The target is a STAS/SEC14 domain-containing protein from Pontibacter: MILHKDGLFILDYDVASDILVVKWFASDTATSPELSYTMQILVEKVRSYDIKRLLIDAREDVVAVSDEEYVELNVSFAKNLVSTRLERVARLGTTNINRENFVKELVADLQTLPETHIVYKEFNDQATAKEWLQDSNRRDS

The starting nanobody, numbered sequentially along its chain: DVQLVESGGGLVQPGGSLRLSCAASESILNFLYMAWYRQGPGEQRELVAVITKADTTLYADSVKGRFTISRDNAKNMVYLLMSNLRPEDTAVYYCNRGRNGPWGQGTQVTVSS

Modelled complex:
């Protein structure tokens, strides 16, 4: 079920598994305000659909914004996500080592907030990520 | 190696205020963000506040509206203004550039009637 699609990104929600998948298309040309807008829509959909499981497909991301803008986007995004009822986040990361290291450090910091209930894990492939996201909900194995 | 020196802690009554300072041995613009952490007795170190180069801030819910993180790039200083202090704010406070790296000695804040 497509919750949102435009030239910047797609939000694809699988109701049966309660998994929202996000993927950005034009990350190499998107501006910082455009990316911020996409993240605001993502958070709004997580809230309005009471979504518990998020898969961030960042494998194709070539985000051209500066490192400073990238940090700003991710701190603002994390700030908004911790205010939701999201339980698990799986991420398929980029090849940009510096940006992947920043995400790891930010997540480690956020895990020390007493109010944080989000469990985060990184994966190399989508099938394994989706299996992990569903692990607590499996009734037949 | 970057040295980070915390200061400004002390004993204060509930409802009081303190301003913590963090002096860096190099430009704080070399770091993607700066943060304050605290560790209470028998507890793990926890994130209190974050500030980015663009002055975007993030706060733990327990301190939101009472604490303000700020920085002075020219002086290589990061600050934590703490107001309306409560006994549960009693901790050693640390600044850092994320969780990875050497920690300073911190500065003790004790809130006691």
């Amino acid at each position: 079920m497509i919750l949102h699609k435009d030239g910047l990104f797609i939000l694809d929600y699988d109701v049966a598994s309660d998994i929202l998948v996000v993927k950005w298309f034009a990350s190499d040309t998107a501006t910082s305000p455009e990316l911020s807008y996409t993240m605001q829509i993502l958070v709004e959909k997580v809230r309005s659909y009471d979504i518990k499981r998020l898969l961030i497909d960042a494998r194709e991301d070539v985000v051209a914004v500066s490192d400073e803008e990238y940090v700003e986007l991710n701190v603002s995004f994390a700030k908004n996500l911790v205010s939701t009822r999201l339980e698990r986040v799986a991420r398929l990361g980029t090849t940009n080592i510096n940006r992947e290291n920043f995400v790891k450090e930010l997540v480690a910091d956020l895990q020390t907030l007493p109010e944080t209930h989000i469990v985060y894990k990184e994966f190399n492939d989508q099938a394994t990520a989706k299996e992990w996201l569903q692990d607590s909900n499996r009734r037949d194995s | 190696d970057v040295q980070l020196v915390e200061s400004g802690g002390g004993l204060v009554q509930p409802g009081g205020s303190l301003r913590l300072s963090c002096a860096a041995s190099e430009s704080i613009l070399n770091f993607l963000y700066m943060a304050w952490y605290r560790q209470g007795p028998g507890e793990q170190r926890e994130l209190v506040a974050v500030i980015t180069k663009a002055d975007t801030t993030l706060y733990a819910d327990s301190v939101k509206g009472r604490f303000t993180i700020s920085r002075d790039n020219a002086k290589n200083m990061v600050y934590l203004l703490m107001s309306n202090l409560r006994p549960e704010d009693t901790a050693v406070y640390y600044c850092n550039r994320g969780r990875n790296g050497p920690w300073g000695q911190g500065t003790q804040v004790t809130v006691s009637s």

All structures and binding outcomes here are computed predictions, not measurements.

## Trial 1: L58K

The binder's Leu58, in CDR2, rests against the target's Val75, Lys79 and Leu110. What does L58K do to affinity?

Predicted affinity falls sharply, and no reliable complex emerges. Lysine probably suits this site poorly because it brings a positive charge to a greasy patch beside another lysine.

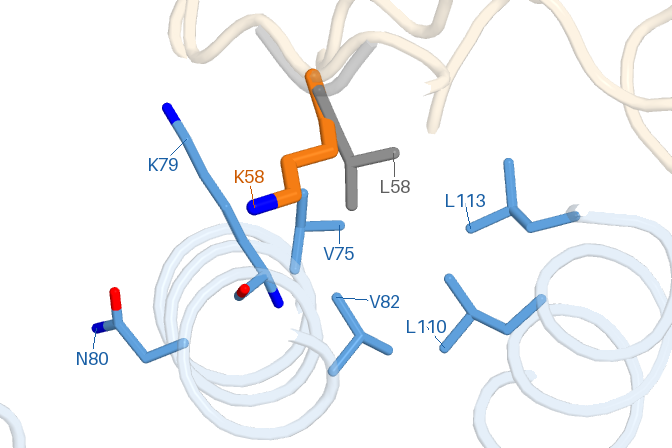
L58K, overlaid on the parent's pose near Val75, Lys79 and Leu110, with the old side chain gray, the new one orange and target residues blue. Throughout, dashed lines are the polar contacts of just the one model drawn; the text counts only contacts that most of the models share.

## Trial 2: Y33V/G98R

The binder's Tyr33, in CDR1, packs against the target's Phe102 and hydrogen-bonds to Asp109, which Gly98 in CDR3 only grazes. Is Y33V/G98R likely to strengthen binding?

No, it probably weakens it greatly, and the binder's placement becomes uncertain. Valine lacks tyrosine's ring and hydroxyl, while arginine may crowd the space glycine leaves, but their effects cannot be separated here.

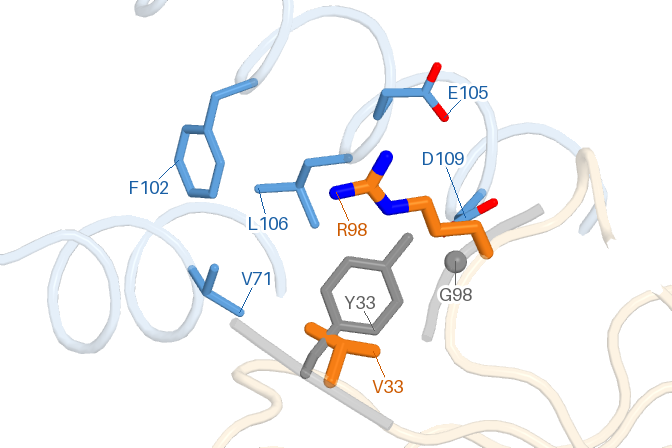
Y33V/G98R with the target's Phe102, Glu105 and Asp109.

## Trial 3: Y59D

Tyr59, in the binder's CDR2, just brushes the target's Glu115. True or false: with Y59D, the binder no longer binds as well as the parent sequence?

False; predicted binding is about the same. Asp59 makes no lasting contact, and the binder's Arg99 stops packing against the target's Asp109. Position 59 seems peripheral, and the parent sequence stays.

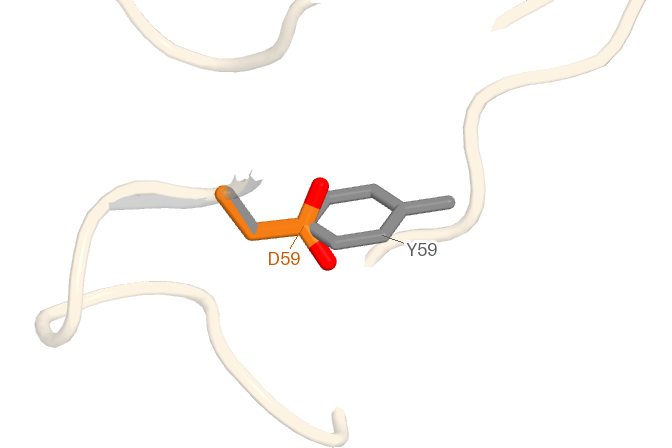
Y59D, with no target residue close enough to be drawn.

## Trial 4: A54P/L58W

In the binder's CDR2, Ala54 lightly touches the target's Glu72, while Leu58 meets Val75, Lys79 and Leu110. True or false: A54P/L58W changes binding very little?

False; modelled binding deteriorates severely, with no dependable pose. Proline could distort the loop, or tryptophan could be too bulky for leucine's place.

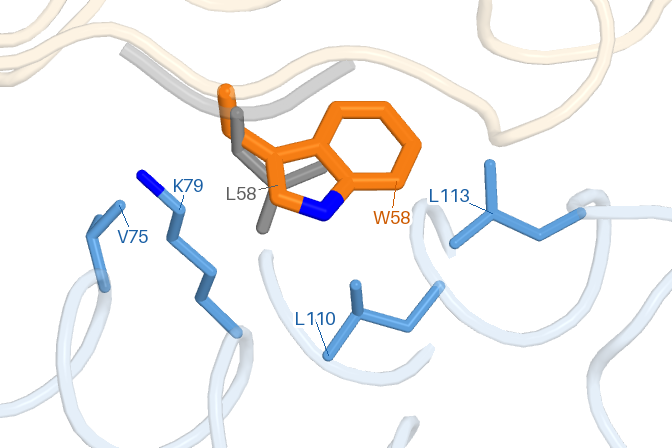
L58W, overlaid on the parent's pose near the target's Val75, Lys79 and Leu110.

## Trial 5: A54K/D55H

Next to Ala54, with its faint touch on the target's Glu72, the binder's Asp55 has no stable contact. How does A54K/D55H affect affinity?

Predicted affinity increases, and this becomes the parent sequence. Lys54 packs against Glu72 and hydrogen-bonds to it through the backbone, while His55 stays off the target. The binder's Thr52 also takes over from Thr56 in packing against Glu72. Adding a positive charge and removing a negative one plausibly suits this acidic helix, though neither replacement can take sole credit.

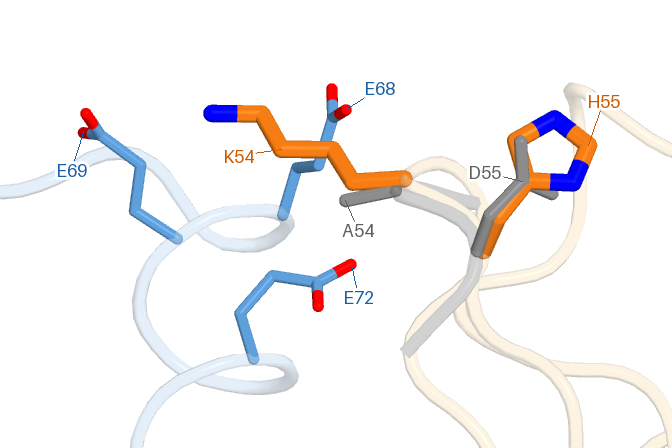
A54K/D55H with the target's Glu68, Glu69 and Glu72.

## Trial 6: L58V

The binder's Leu58 now lies against the target's Lys79 and Leu110. Is L58V likely to strengthen binding?

No, it is predicted to weaken it considerably. Val58 keeps Lys79 but loses Leu110, and the binder's Tyr33 comes away from the target's Phe102. Being hydrophobic is apparently not enough: leucine's reach seems to matter too.

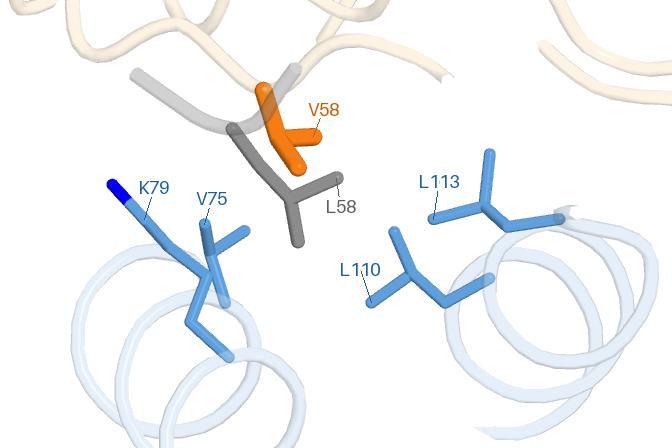
L58V with the target's Val75, Lys79 and Leu110.

## Trial 7: Y33A

The binder's Tyr33 links two target residues, Phe102 by packing and Asp109 by a hydrogen bond. True or false: with Y33A, the binder no longer matches the parent sequence?

True; it is expected to bind far less well, and no convincing complex forms. This single replacement isolates the tyrosine, suggesting that the interface depends on its ring, its hydroxyl or both.

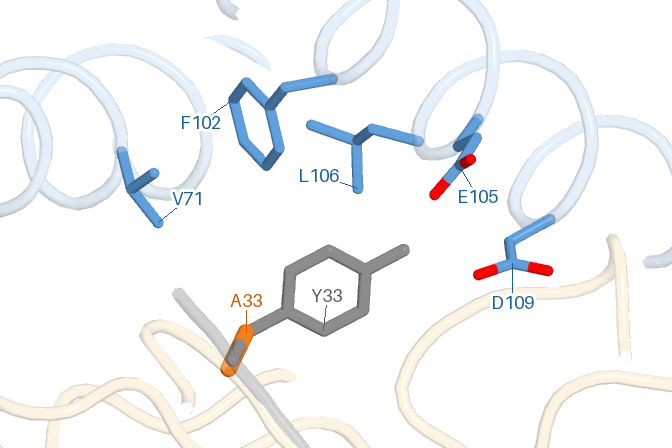
Y33A, overlaid on the parent's pose near the target's Phe102, Leu106 and Asp109.

## Trial 8: L58K/G101A

The binder's Leu58 touches the target's Lys79 and Leu110, whereas Gly101 in CDR3 has no persistent contact. True or false: L58K/G101A makes little difference to binding?

False; computed binding drops steeply, and the pose is unresolved. L58K did as much alone in the first trial, so this says little about alanine at 101.

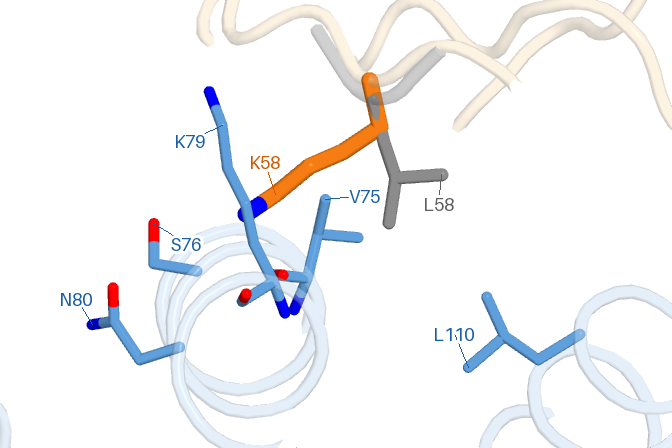
L58K, overlaid on the parent's pose near the target's Val75, Lys79 and Leu110.

## Trial 9: G98S

The binder's Gly98 sits at the fringe of the target's Glu105 and Asp109. What effect does G98S have on affinity?

Predicted affinity decreases. Ser98 grazes only Glu105, a change too small to explain the result well. CDR3 may need a backbone shape that glycine adopts more easily.

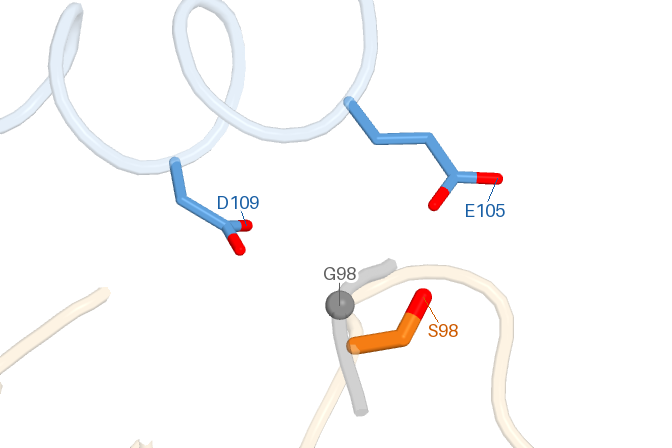
G98S with the target's Glu105 and Asp109.

## Trial 10: R99Q

Arg99, in the binder's CDR3, leans on the target's Ala108 and Asp109. Is R99Q likely to strengthen binding?

No, it probably weakens it. Gln99 packs against Asp109 and hydrogen-bonds to it, and CDR1 gains some packing. However, the binder's Tyr33, Leu58 and Asp61 lose their respective contacts with the target's Phe102 and Leu110 and the backbone hydrogen bond to Glu115. Those losses may outweigh the local gain.

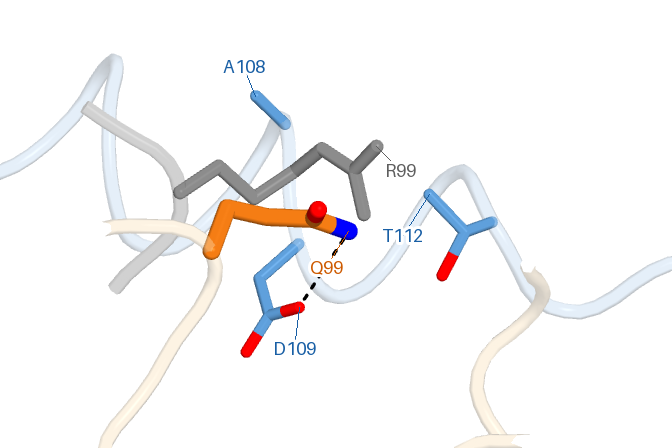
R99Q with the target's Ala108, Asp109 and Thr112.

## Trial 11: T52L/K54R

In CDR2, the binder's Thr52 packs against the target's Val71, Glu72 and Val75. It hydrogen-bonds to Glu72, as Lys54 does through the backbone. True or false: T52L/K54R leaves the binder behind the parent sequence?

True; it is predicted to bind much less well, without a trustworthy pose. Arginine keeps the charge, whereas leucine adds bulk and removes a hydroxyl. That makes T52L the likelier cause, though it is not tested alone.

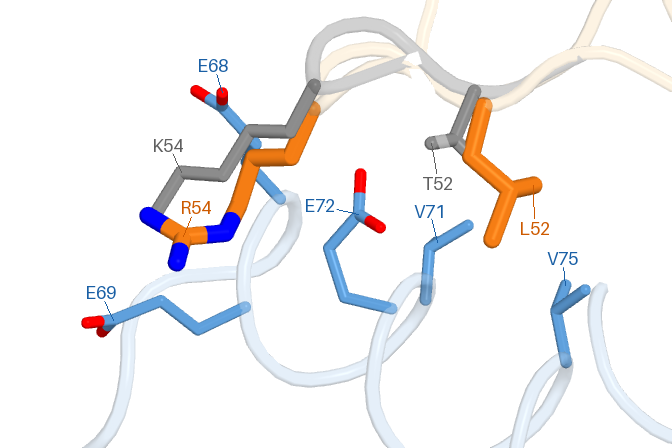
T52L/K54R, overlaid on the parent's pose near the target's Val71, Glu72 and Val75.

## Trial 12: L32T

Leu32, in the binder's CDR1, contacts the target's Val71. True or false: L32T hardly changes binding?

False; modelled binding deteriorates. Thr32 touches more of the target, meeting Asp67, Glu68, Val71 and Phe102, but the neighbouring Tyr33 loses Phe102. A small polar side chain probably covers this partly hydrophobic surface less well, however many residues it touches.

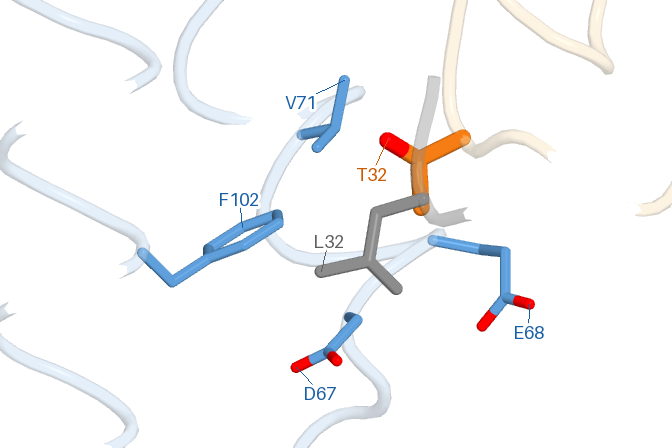
L32T with the target's Asp67, Glu68, Val71 and Phe102.

## Trial 13: L58K

The parent sequence still has Leu58 against the target's Lys79 and Leu110. How does L58K alone affect affinity now that A54K/D55H is present?

Predicted affinity again plunges, and the binder finds no settled position. The changes elsewhere in CDR2 apparently cannot offset a charge at this hydrophobic site.

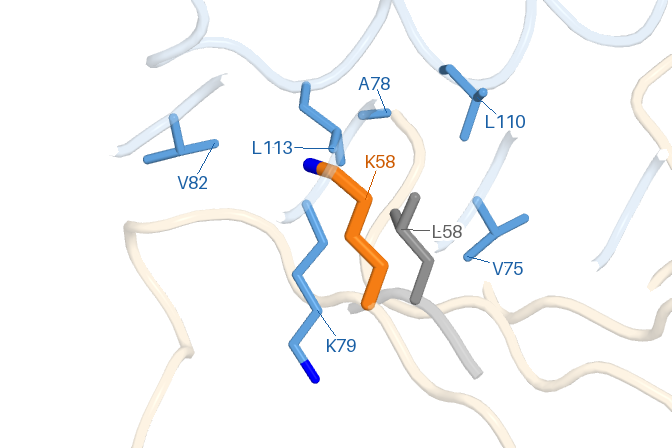
L58K with the target's Val75, Lys79 and Leu110.

## Trial 14: L32T/Y33T

The binder's Leu32 touches the target's Val71, and Tyr33 engages Phe102 and Asp109. Is L32T/Y33T likely to strengthen binding?

No, it probably weakens it drastically, leaving no credible pose. L32T alone was less damaging, which implicates the loss of tyrosine. Threonine has a hydroxyl too, but presumably cannot carry it far enough or replace the ring.

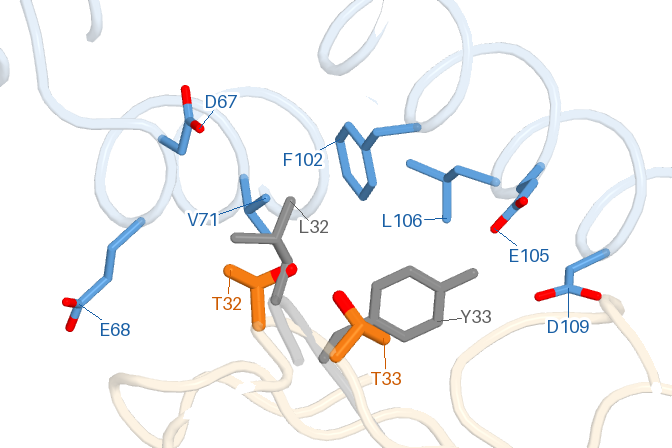
L32T/Y33T, overlaid on the parent's pose near the target's Val71, Phe102 and Asp109.

## Trial 15: R99H

The binder's Arg99 packs against the target's Ala108 and Asp109. True or false: with R99H, the binder no longer binds as well as the parent sequence?

False; it is predicted to bind better, and R99H is carried forward. His99 makes backbone hydrogen bonds to Glu105 and Asp109, plus a side-chain one to Asp109. Glutamine also bonded to Asp109, so the advantage may lie in how histidine seats the loop without costing contacts elsewhere.

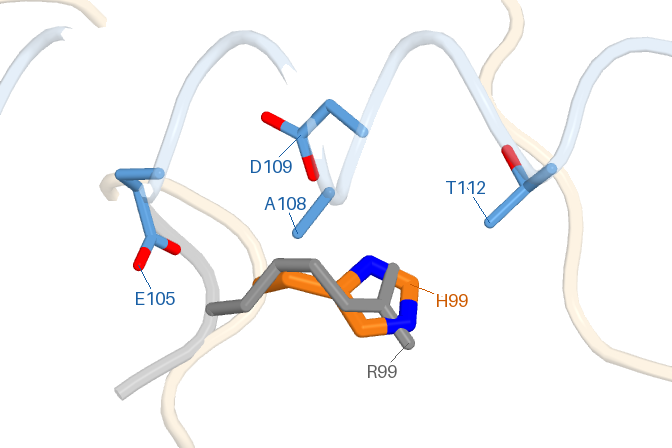
R99H with the target's Glu105, Ala108 and Asp109.

## Trial 16: H99N

The binder's His99 is now hydrogen-bonded to the target's Glu105 and Asp109. True or false: H99N changes binding very little?

False; computed binding worsens greatly. Asn99 packs against Asp109 but keeps only the backbone hydrogen bond to it. Although CDR1 picks up other contacts, Tyr33 loses the target's Phe102, and the framework residues Glu46 and Leu47 stop packing against Thr112 and Asp109. Like glutamine, asparagine seems to shift the wider interface.

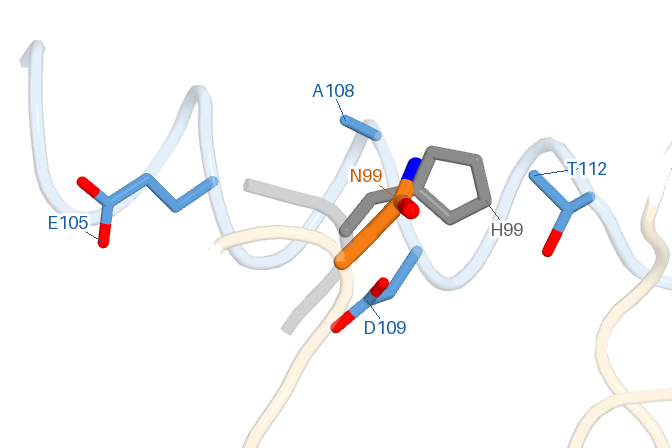
H99N with the target's Glu105, Ala108 and Asp109.

## Trial 17: L32W

In the current parent sequence, Leu32 lies against the target's Val71 and Phe102. What does L32W do to affinity?

Predicted affinity increases, and the replacement is kept. Trp32 retains both contacts and reaches the target's Asn98, while the binder's Tyr33 adds packing against Leu106. The broad ring probably covers this surface more fully, enough to outweigh the loss of His99's side-chain hydrogen bond to Asp109.

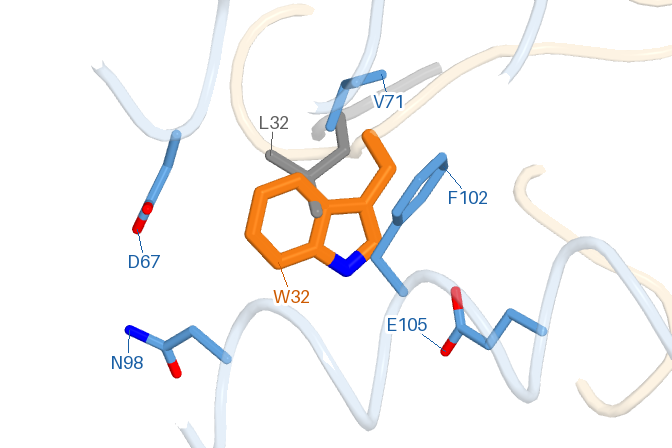
L32W with the target's Val71, Asn98 and Phe102.

## What the predictions favor

The best design combines L32W/A54K/D55H/R99H and is predicted, in a confidently modelled complex, to bind far better than the start: DVQLVESGGGLVQPGGSLRLSCAASESILNFWYMAWYRQGPGEQRELVAVITKKHTTLYADSVKGRFTISRDNAKNMVYLLMSNLRPEDTAVYYCNRGHNGPWGQGTQVTVSS

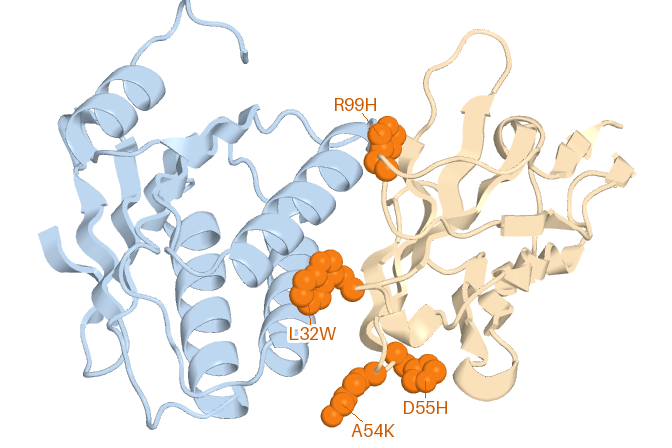
The final complex, with the target pale blue, the binder pale orange and the side chains that differ from the start as orange spheres.

The predictions favor aromatic side chains in CDR1: tryptophan at 32 over the target's Val71 and Phe102, and tyrosine at 33 spanning Phe102, Leu106 and Asp109. They favor leucine at 58 against the target's Lys79 and Leu110, with glycine at 98 and histidine at 99 beside Asp109.

Near the target's Glu72, the preferred CDR2 has hydrogen-bonding threonines at 52 and 56, together with the Lys54 and His55 pair. The binder's framework also contributes, through Tyr37, Glu46, Leu47 and Asp61 along the target's stretch from Asp109 to Glu115, though these positions are never varied.

The predictions argue against small side chains at 33, lysine or valine at 58, threonine at 32, serine at 98 and amide side chains at 99. They also caution against trading away the packing of the binder's Tyr33 on the target's Phe102, since every variant seen to lose it is predicted to bind less well.